Mutations in a minibinder directed at an acyl carrier protein

A serine at the start of a helix is the most distinctive residue of this site: in acyl carrier proteins, it bears the phosphopantetheine arm that holds growing acyl chains. The target here is an acyl carrier protein from Lactobacillaceae, and the binder is a helical minibinder of 94 residues. Every structure and binding outcome described below comes from computation, and none has been measured.

Target sequence: MTKQEIFDKISKIIEDRFEVSKDKITNDLNFRTDLDADSIDFVEFIMELEDTFGAEISDDDAEKLTTIGQVVDYIYDHQEKTD

Starting binder sequence: SSEKAKRRFRRIVKFLFFDIKDILKDVLDDEDLKKLVELKEKLKDEPDEENFEEFVDELRKLAEKADPEESRLVRKLIDRLRDFFRRFKEEENN

Backbone model:
Amino acid sequence: MTKQEIFDKISKIIEDRFEVSKDKITNDLNFRTDLDADSIDFVEFIMELEDTFGAEISDDDAEKLTTIGQVVDYIYDHQEKTD
Amino acid sequence: SSEKAKRRFRRIVKFLFFDIKDILKDVLDDEDLKKLVELKEKLKDEPDEENFEEFVDELRKLAEKADPEESRLVRKLIDRLRDFFRRFKEEENN
Repeated sequence: MTKQEIFDKISKIIEDRFEVSKDKITNDLNFRTDLDADSIDFVEFIMELEDTFGAEISDDDAEKLTTIGQVVDYIYDHQEKTD
Repeated sequence: SSEKAKRRFRRIVKFLFFDIKDILKDVLDDEDLKKLVELKEKLKDEPDEENFEEFVDELRKLAEKADPEESRLVRKLIDRLRDFFRRFKEEENN
């Protein structure tokens, strides 16, 4: 998947989970501070990312992911390349 | 399904503990932190009602030492954790 395809999927998840309009969803959006999300919201978001992309995101890596752009880059870098 | 529910609960406890520790940093001495870590790990290892209530009771006790805003934030997190724990137990039983 391309970074744009990954971003589009993540944006849909955020729009649905946090009821945020697409216009406010950018790579710089910090889902811990900009979305008024607590630890429960964060874990549920991370686990939905794992389900959506068929990934396993360690707790140590999850601690480091604070923006949508970081998540896009993480998924892009850790995806299986099946062309 | 039960394994995924347990994994989700353990992750929630871990990340919620980081938030609580930061909120209460000025009221937690080394002894309080050690006890809270023990209760957190016990709850993660065996997420039953007894261990849940022990963890929550200790959080409430510590929150009473904090200023009003910090206390409010911790109590809000406790309420959310209790709601999640109930859903987790329902999912685990199904």

On the target, that serine, Ser39, adjoins a hydrophobic strip of Ile40, Phe42, Val43 and Met47, bordered by acidic residues. The binder lays its first helix along the strip, while its fourth helix approaches the target's Asp38, Ile40 and Asp41. All mutations are in the binder, and each design is built on, and compared with, the best design so far.

1. Leucine in place of Phe18 merits attention because it is predicted to improve binding. From the first helix, the phenylalanine only grazes the target's Glu63, whereas leucine packs against it. The smaller side chain may sit more comfortably at this edge of the site. Leu18 is carried forward.

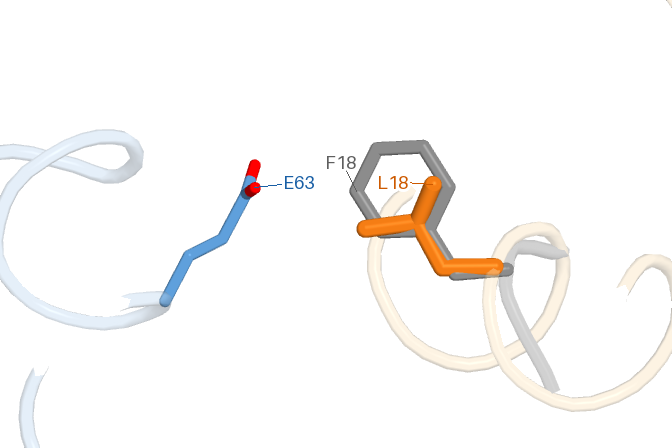
Leucine in place of Phe18 near Glu63, with the old side chain in gray, the new one in orange and the target's residues in blue. These views use one predicted model apiece and draw its polar contacts as dashes; the description keeps to bonds found in a majority of the models.

2. With aspartate in place of Leu16, the predicted interaction loses strength against the best design so far. Leucine hardly reaches the target's Ser39, and aspartate forms a hydrogen bond to it, but the binder's Asp19 loses its own bond to that serine. The mutation thus appears to exchange one bond for another while bringing more negative charge to an acidic target. Leu16 stays.

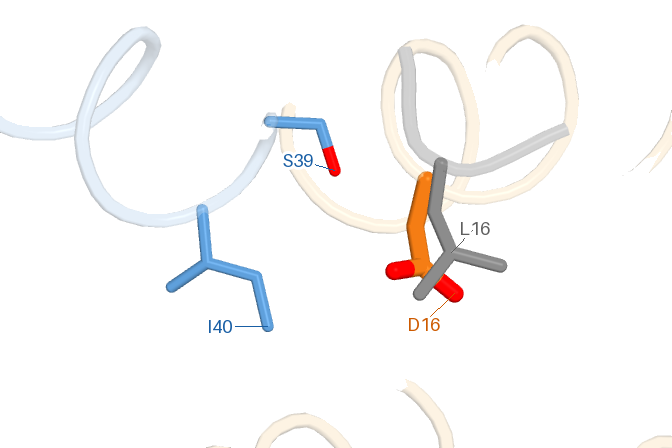
Aspartate in place of Leu16, with the target's Ser39 and Ile40.

3. On a first reading, phenylalanine in place of Leu18, together with isoleucine in place of Phe84, seems to hurt predicted binding. The restored ring packs on the target's Glu63, as leucine does. In the fourth helix, Ile84 trades a glancing contact with the target's Glu44 for packing on Ile40. These contacts do not explain the decline, although undoing the first mutation may contribute. Neither change is kept.

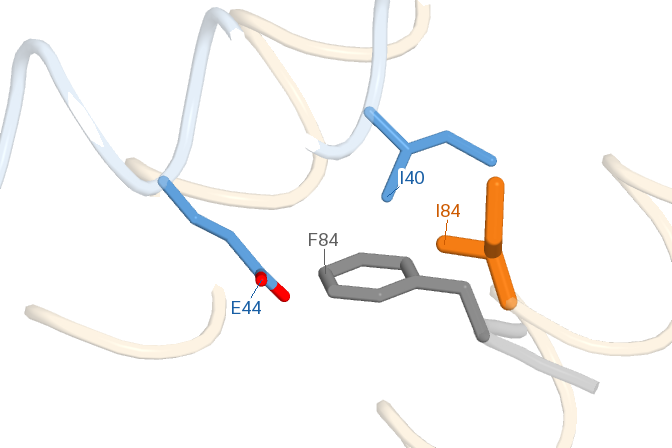
Isoleucine in place of Phe84, with the target's Ile40 and Glu44.

4. Glutamine in place of Arg11, with serine in place of Asp19, merits attention because the pair is predicted to impair binding severely. Arg11 packs on the target's Val43 and Met47, forms salt bridges with Glu50 and Asp59, and hydrogen-bonds to the backbone of Ile57, while Asp19 bonds to Ser39. The mutant cannot be placed reliably on the target. Losing the arginine's charge is a plausible cause, but the two mutations are not separated, and both are discarded.

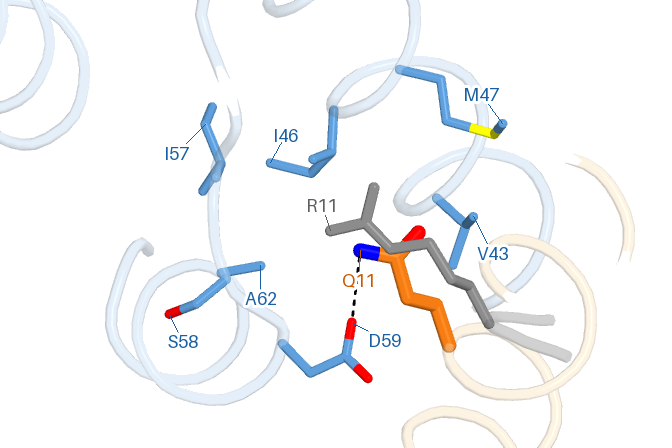
Glutamine in place of Arg11, with the target's Val43, Met47, Ile57 and Asp59.

5. The interaction made with glycine in place of Lys14 is computed to be weaker than that of the best design so far. Lysine lies against the target's Asp59 and pairs with its charge. Glycine holds no lasting contact, and the neighbouring Phe15 also loses its packing on Asp59. The missing salt bridge probably matters, and glycine may also loosen the helix. Lys14 is retained.

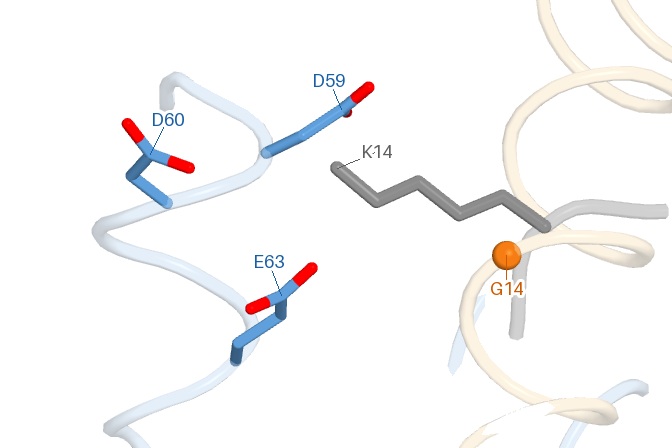
Glycine in place of Lys14, with the target's Asp59, Asp60 and Glu63.

6. At first sight, leucine in place of Phe15, with phenylalanine in place of Leu16, seems to hurt predicted binding badly. The Phe15 ring spans the target's Phe42, Val43, Asp59 and Glu63, whereas leucine reaches only Ser39 and Phe42. Phe16 merely brushes Ser39, like its predecessor. The binder's Lys14 also leaves Asp59, and new salt bridges from Arg7 and Arg8 apparently do not compensate. The pair is dropped.

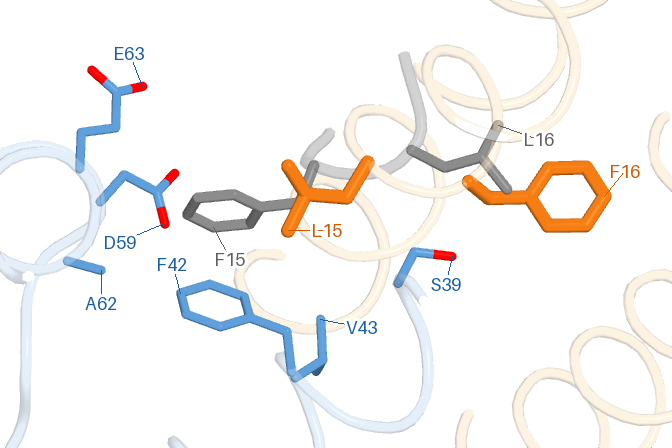
Leucine in place of Phe15 and phenylalanine in place of Leu16, with the target's Ser39, Phe42, Val43, Asp59 and Glu63.

7. Aspartate in place of Arg80 deserves a look, because it impairs modelled binding. From the fourth helix, arginine forms salt bridges with the target's Asp38 and Asp41. Aspartate still packs on Ile40 but sets a negative charge close to Asp38, so attraction presumably becomes repulsion. The bridge from the binder's Lys14 to Asp59 also disappears. Arg80 stays.

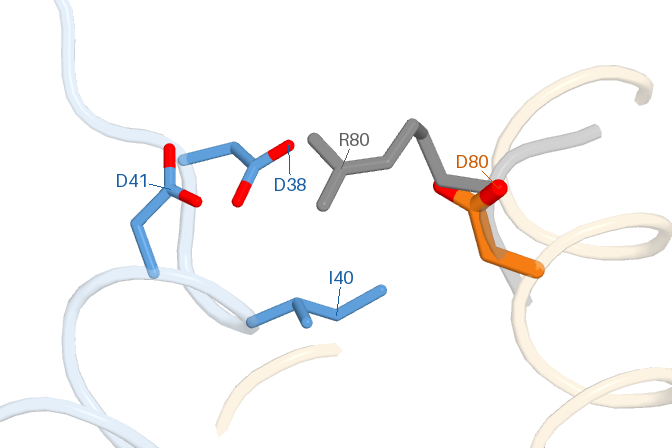
Aspartate in place of Arg80, with the target's Asp38, Ile40 and Asp41.

8. With glutamate in place of Phe15, the predicted interaction falls below the best design so far. Glutamate keeps the packing on the target's Val43 but gives up Phe42, Asp59 and Glu63. A carboxylate is probably a poor substitute for a ring on a hydrophobic patch edged with acids, even though the binder's Arg7 and Arg8 find new salt bridges. The mutation is set aside.

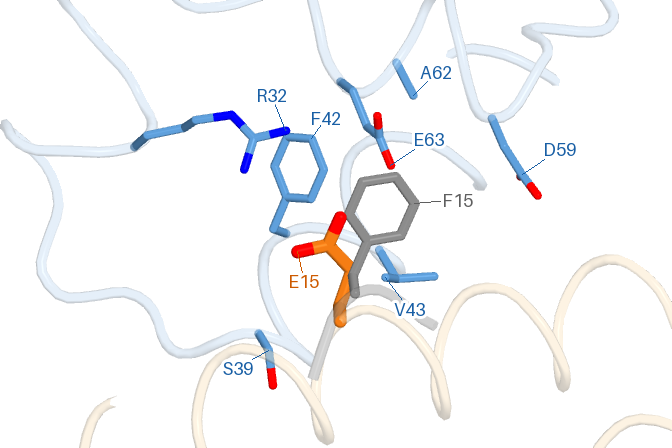
Glutamate in place of Phe15, with the target's Phe42, Val43, Asp59 and Glu63.

9. On inspection, tyrosine in place of Phe15, with leucine in place of Phe84, seems to weaken predicted binding. Tyrosine packs on the target's Ser39 and Val43 but misses Phe42, Asp59 and Glu63, and the binder's Ile12 loses Ile40 and Val43. Leu84 rests on the target's Glu44, which phenylalanine only skims. The added hydroxyl may displace the ring, though either mutation could be responsible. Neither is adopted.

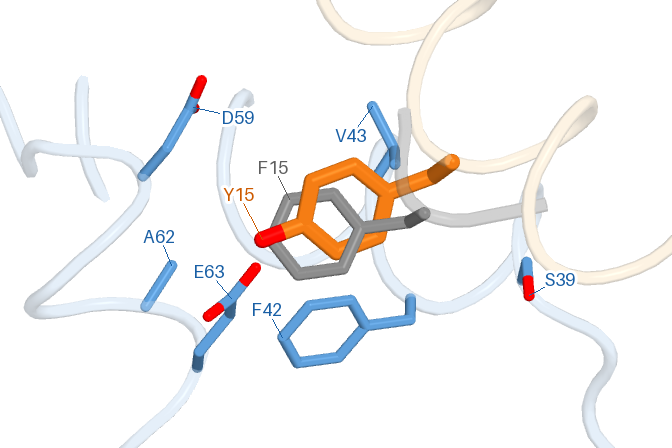
Tyrosine in place of Phe15, with the target's Ser39, Phe42, Val43, Asp59 and Glu63.

10. Tyrosine in place of both Arg80 and Phe84 is of interest because it is predicted to impair binding. Tyr80 preserves the packing on the target's Ile40 but cannot form salt bridges with Asp38 and Asp41, while Tyr84 gains a hydrogen bond to Glu44. Taken with design 7, this suggests that position 80 needs positive charge, although the second mutation clouds the comparison. Both are discarded.

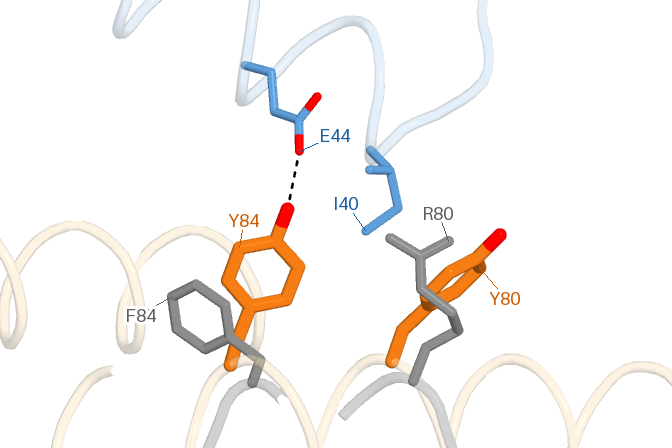
Tyrosine in place of Arg80 and Phe84, with the target's Ile40 and Glu44 and the old binder laid onto the new pose.

11. The variant with glutamine in place of Arg11 and methionine in place of Phe15 loses much predicted strength against the best design so far. Glutamine touches the target's Val43 and Asp59 but makes neither the salt bridges nor the bond to the Ile57 backbone. Methionine retains only Phe42. New contacts from the fourth helix to the target's Glu44 and Met47 seem unable to offset these losses, and the pair is dropped.

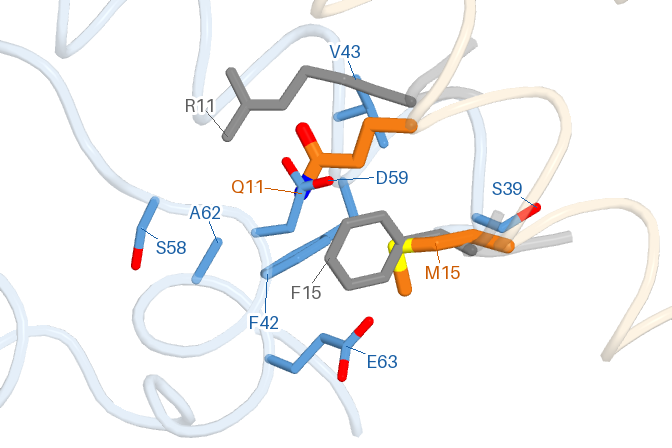
Glutamine in place of Arg11 and methionine in place of Phe15, with the target's Phe42, Val43, Asp59 and Glu63.

12. On a first reading, valine in place of Ile12 seems neutral for predicted binding. Both side chains pack on the target's Ile40 and Val43, so the additional carbon of isoleucine appears dispensable. With no clear gain, the best design so far keeps Ile12.

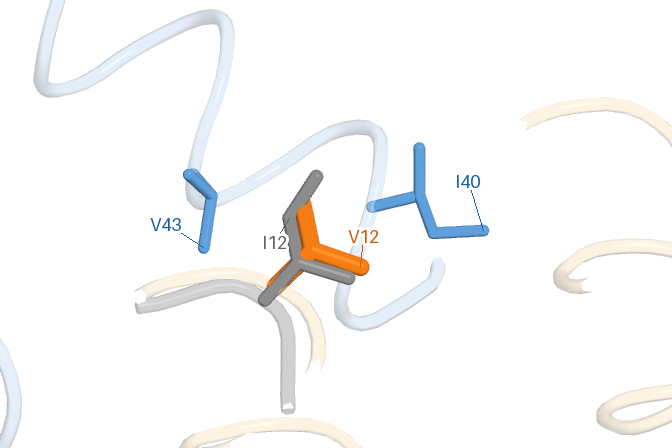
Valine in place of Ile12, with the target's Ile40 and Val43.

13. Tyrosine in place of Arg11 deserves a look, because it is expected to impair binding. The ring packs broadly on the target's Val43, Ser58, Asp59 and Ala62, and the residue hydrogen-bonds to the backbone of Ile57 and Ser58. The salt bridges with Glu50 and Asp59 are gone, however, and the added packing seemingly cannot replace them. Arg11 is retained.

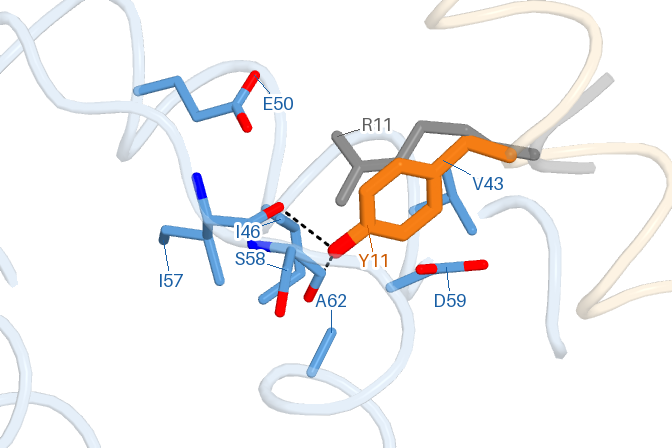
Tyrosine in place of Arg11, with the target's Val43, Glu50, Ile57, Ser58, Asp59 and Ala62.

14. With leucine alone in place of Phe15, the computed interaction is weaker than in the best design so far. Leucine holds only the target's Phe42, and the binder's Lys14 again parts from Asp59. The ring's breadth therefore appears important, and the steeper fall in design 6 suggests that Phe16 carries a cost of its own there. Phe15 stays.

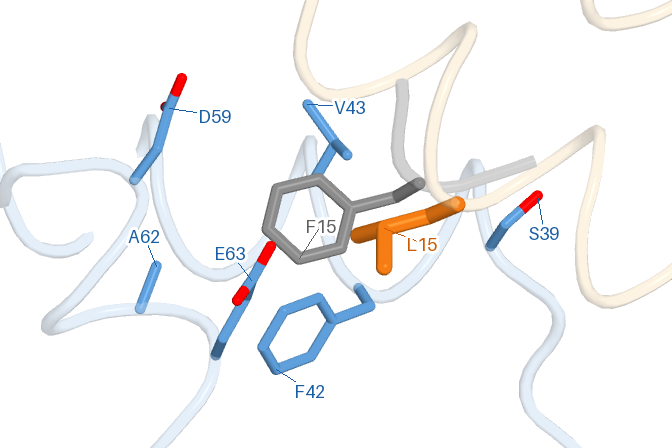
Leucine in place of Phe15, with the target's Phe42, Val43, Asp59 and Glu63.

15. At first sight, tyrosine in place of Lys4, with asparagine in place of Leu18, seems to help predicted binding. Near the start of the first helix, tyrosine keeps the lysine's packing on the target's Met47 and replaces its salt bridge to Asp51 with a hydrogen bond. Asn18 scarcely reaches the target's Glu63, so leucine's packing there is evidently not essential. An aromatic ring may suit the methionine, but the gain cannot be assigned to either mutation. Both are carried forward.

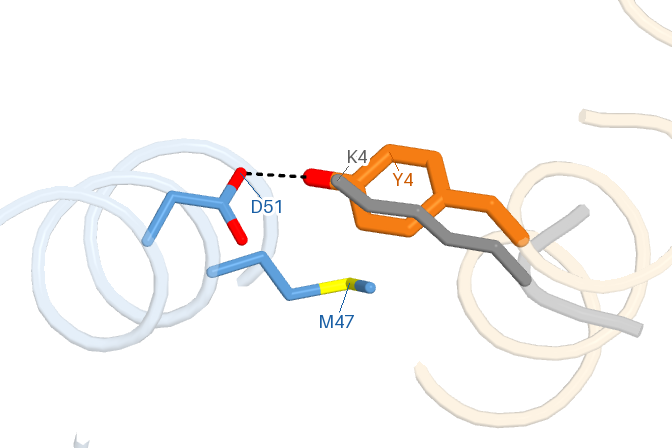
Tyrosine in place of Lys4, with the target's Met47 and Asp51.

16. Valine in place of Ile12, with glutamate in place of Asp19, merits attention because the pair is predicted to improve binding. Valine preserves the packing on the target's Ile40 and Val43. Asp19 by now only grazes the target's Arg32 and Ser39, whereas the longer glutamate hydrogen-bonds to both the side chain and backbone of Ser39. The serine also gains a bond from the binder's Phe15 backbone and packing from Leu16. Since valine alone is neutral in design 12, glutamate is the likelier source of the gain. Both are kept.

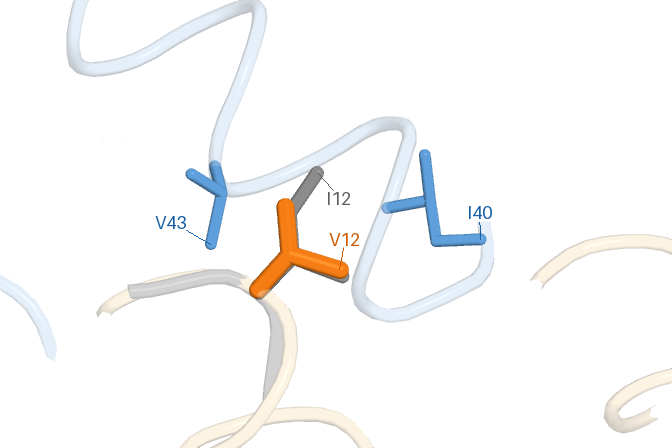
Valine in place of Ile12, with the target's Ile40 and Val43.

17. With asparagine in place of both Arg11 and Phe15, the predicted interaction falls far below the best design so far. No dependable arrangement of the complex emerges. Short, neutral amides presumably supply neither the arginine's reach to the target's Glu50 and Asp59 nor the ring's cover over Phe42 and Val43. Neither mutation is adopted.

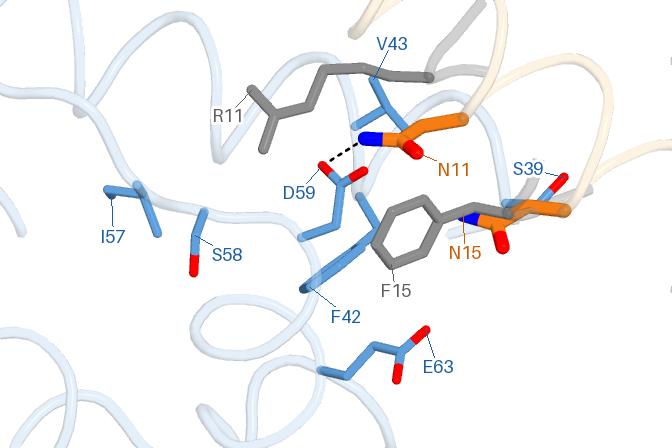
Asparagine in place of Arg11 and Phe15, with the target's Phe42, Val43, Ile57 and Asp59.

18. On inspection, glutamine in place of both Tyr4 and Arg11 seems to hurt predicted binding greatly. Gln4 has no stable hold on the target's Met47 or Asp51. Gln11 packs on Val43 and Asp59 but lacks the arginine's salt bridges and backbone bond. The binder's Val12 and Phe15 also shed contacts, which suggests that the disturbance spreads along the helix. The pair is discarded.

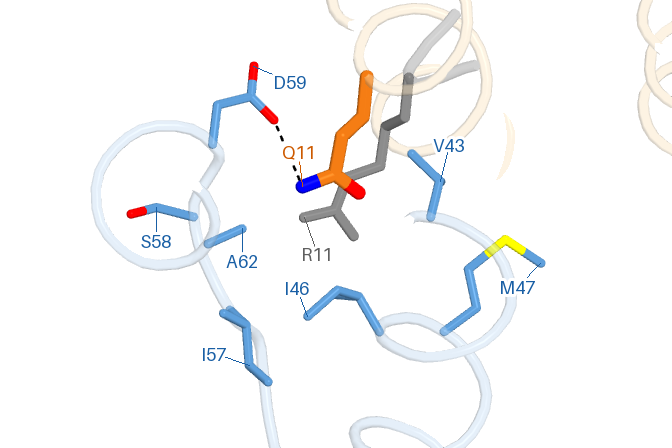
Glutamine in place of Arg11, with the target's Val43, Met47, Ile57 and Asp59.

19. Isoleucine in place of Arg11 is of interest because it is predicted to impair binding severely. Isoleucine keeps only the packing on the target's Val43, losing Glu50, Asp59 and the Ile57 backbone. The binder's Tyr4 loses its packing on Met47 and Asp51, and the Phe15 backbone releases Ser39. New salt bridges from Arg7, Arg8 and Lys14 do not rescue the design, suggesting that positive charge is needed at this particular position. Arg11 stays.

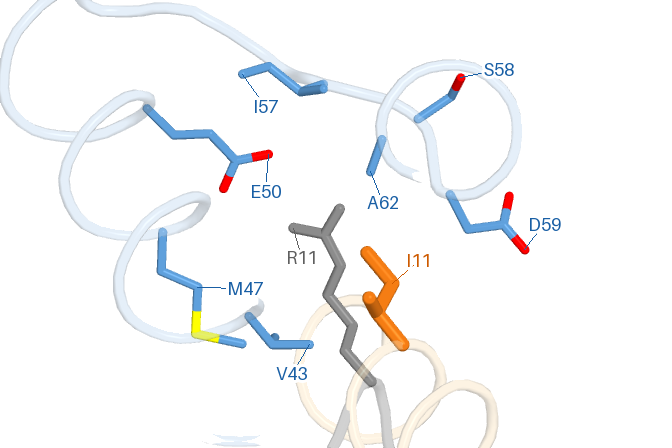
Isoleucine in place of Arg11, with the target's Val43, Glu50, Ile57 and Asp59.

The best design overall is design 16, which differs from the start in carrying Tyr4, Val12, Asn18 and Glu19. Its interface is modelled with confidence, and it is predicted to bind far better than the starting design.

Final binder sequence: SSEYAKRRFRRVVKFLFNEIKDILKDVLDDEDLKKLVELKEKLKDEPDEENFEEFVDELRKLAEKADPEESRLVRKLIDRLRDFFRRFKEEENN

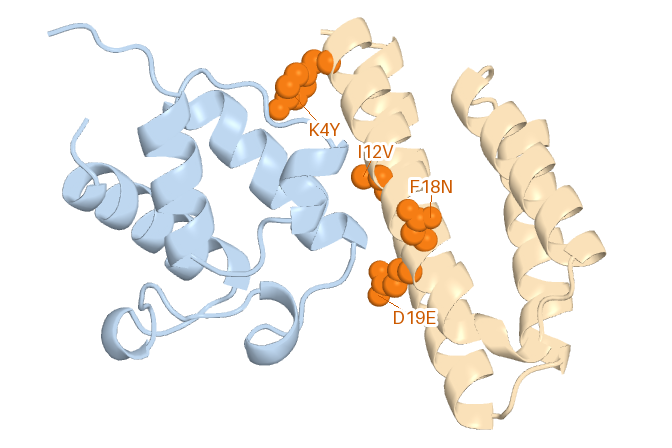
The final complex, with the target in pale blue, the binder in pale orange and the side chains that differ from the start as orange spheres.

For this target, the predictions favor a helix that covers the hydrophobic strip and meets its acidic border with well-placed positive charges. Binder positions 11 and 15 carry the centre of the interface. The first is best served by arginine, which links the target's Glu50, Asp59 and Ile57 backbone, and the second by phenylalanine, lying across Phe42 and Val43. Lysine at position 14 pairs with the target's Asp59, and arginine at position 80 with Asp38 and Asp41. Position 12 accepts either isoleucine or valine against Ile40 and Val43.

Toward the ends of the site, the predictions favor glutamate at binder position 19, reaching the target's Ser39, and tyrosine at position 4, against Met47 and Asp51, although each is tested only alongside another mutation. They weigh against neutral replacements for Arg11, smaller or more polar substitutes for Phe15, glycine at position 14, and acidic side chains at positions 15, 16 and 80. New contacts elsewhere on the binder do not, in these models, make up for the loss of Arg11 or Phe15.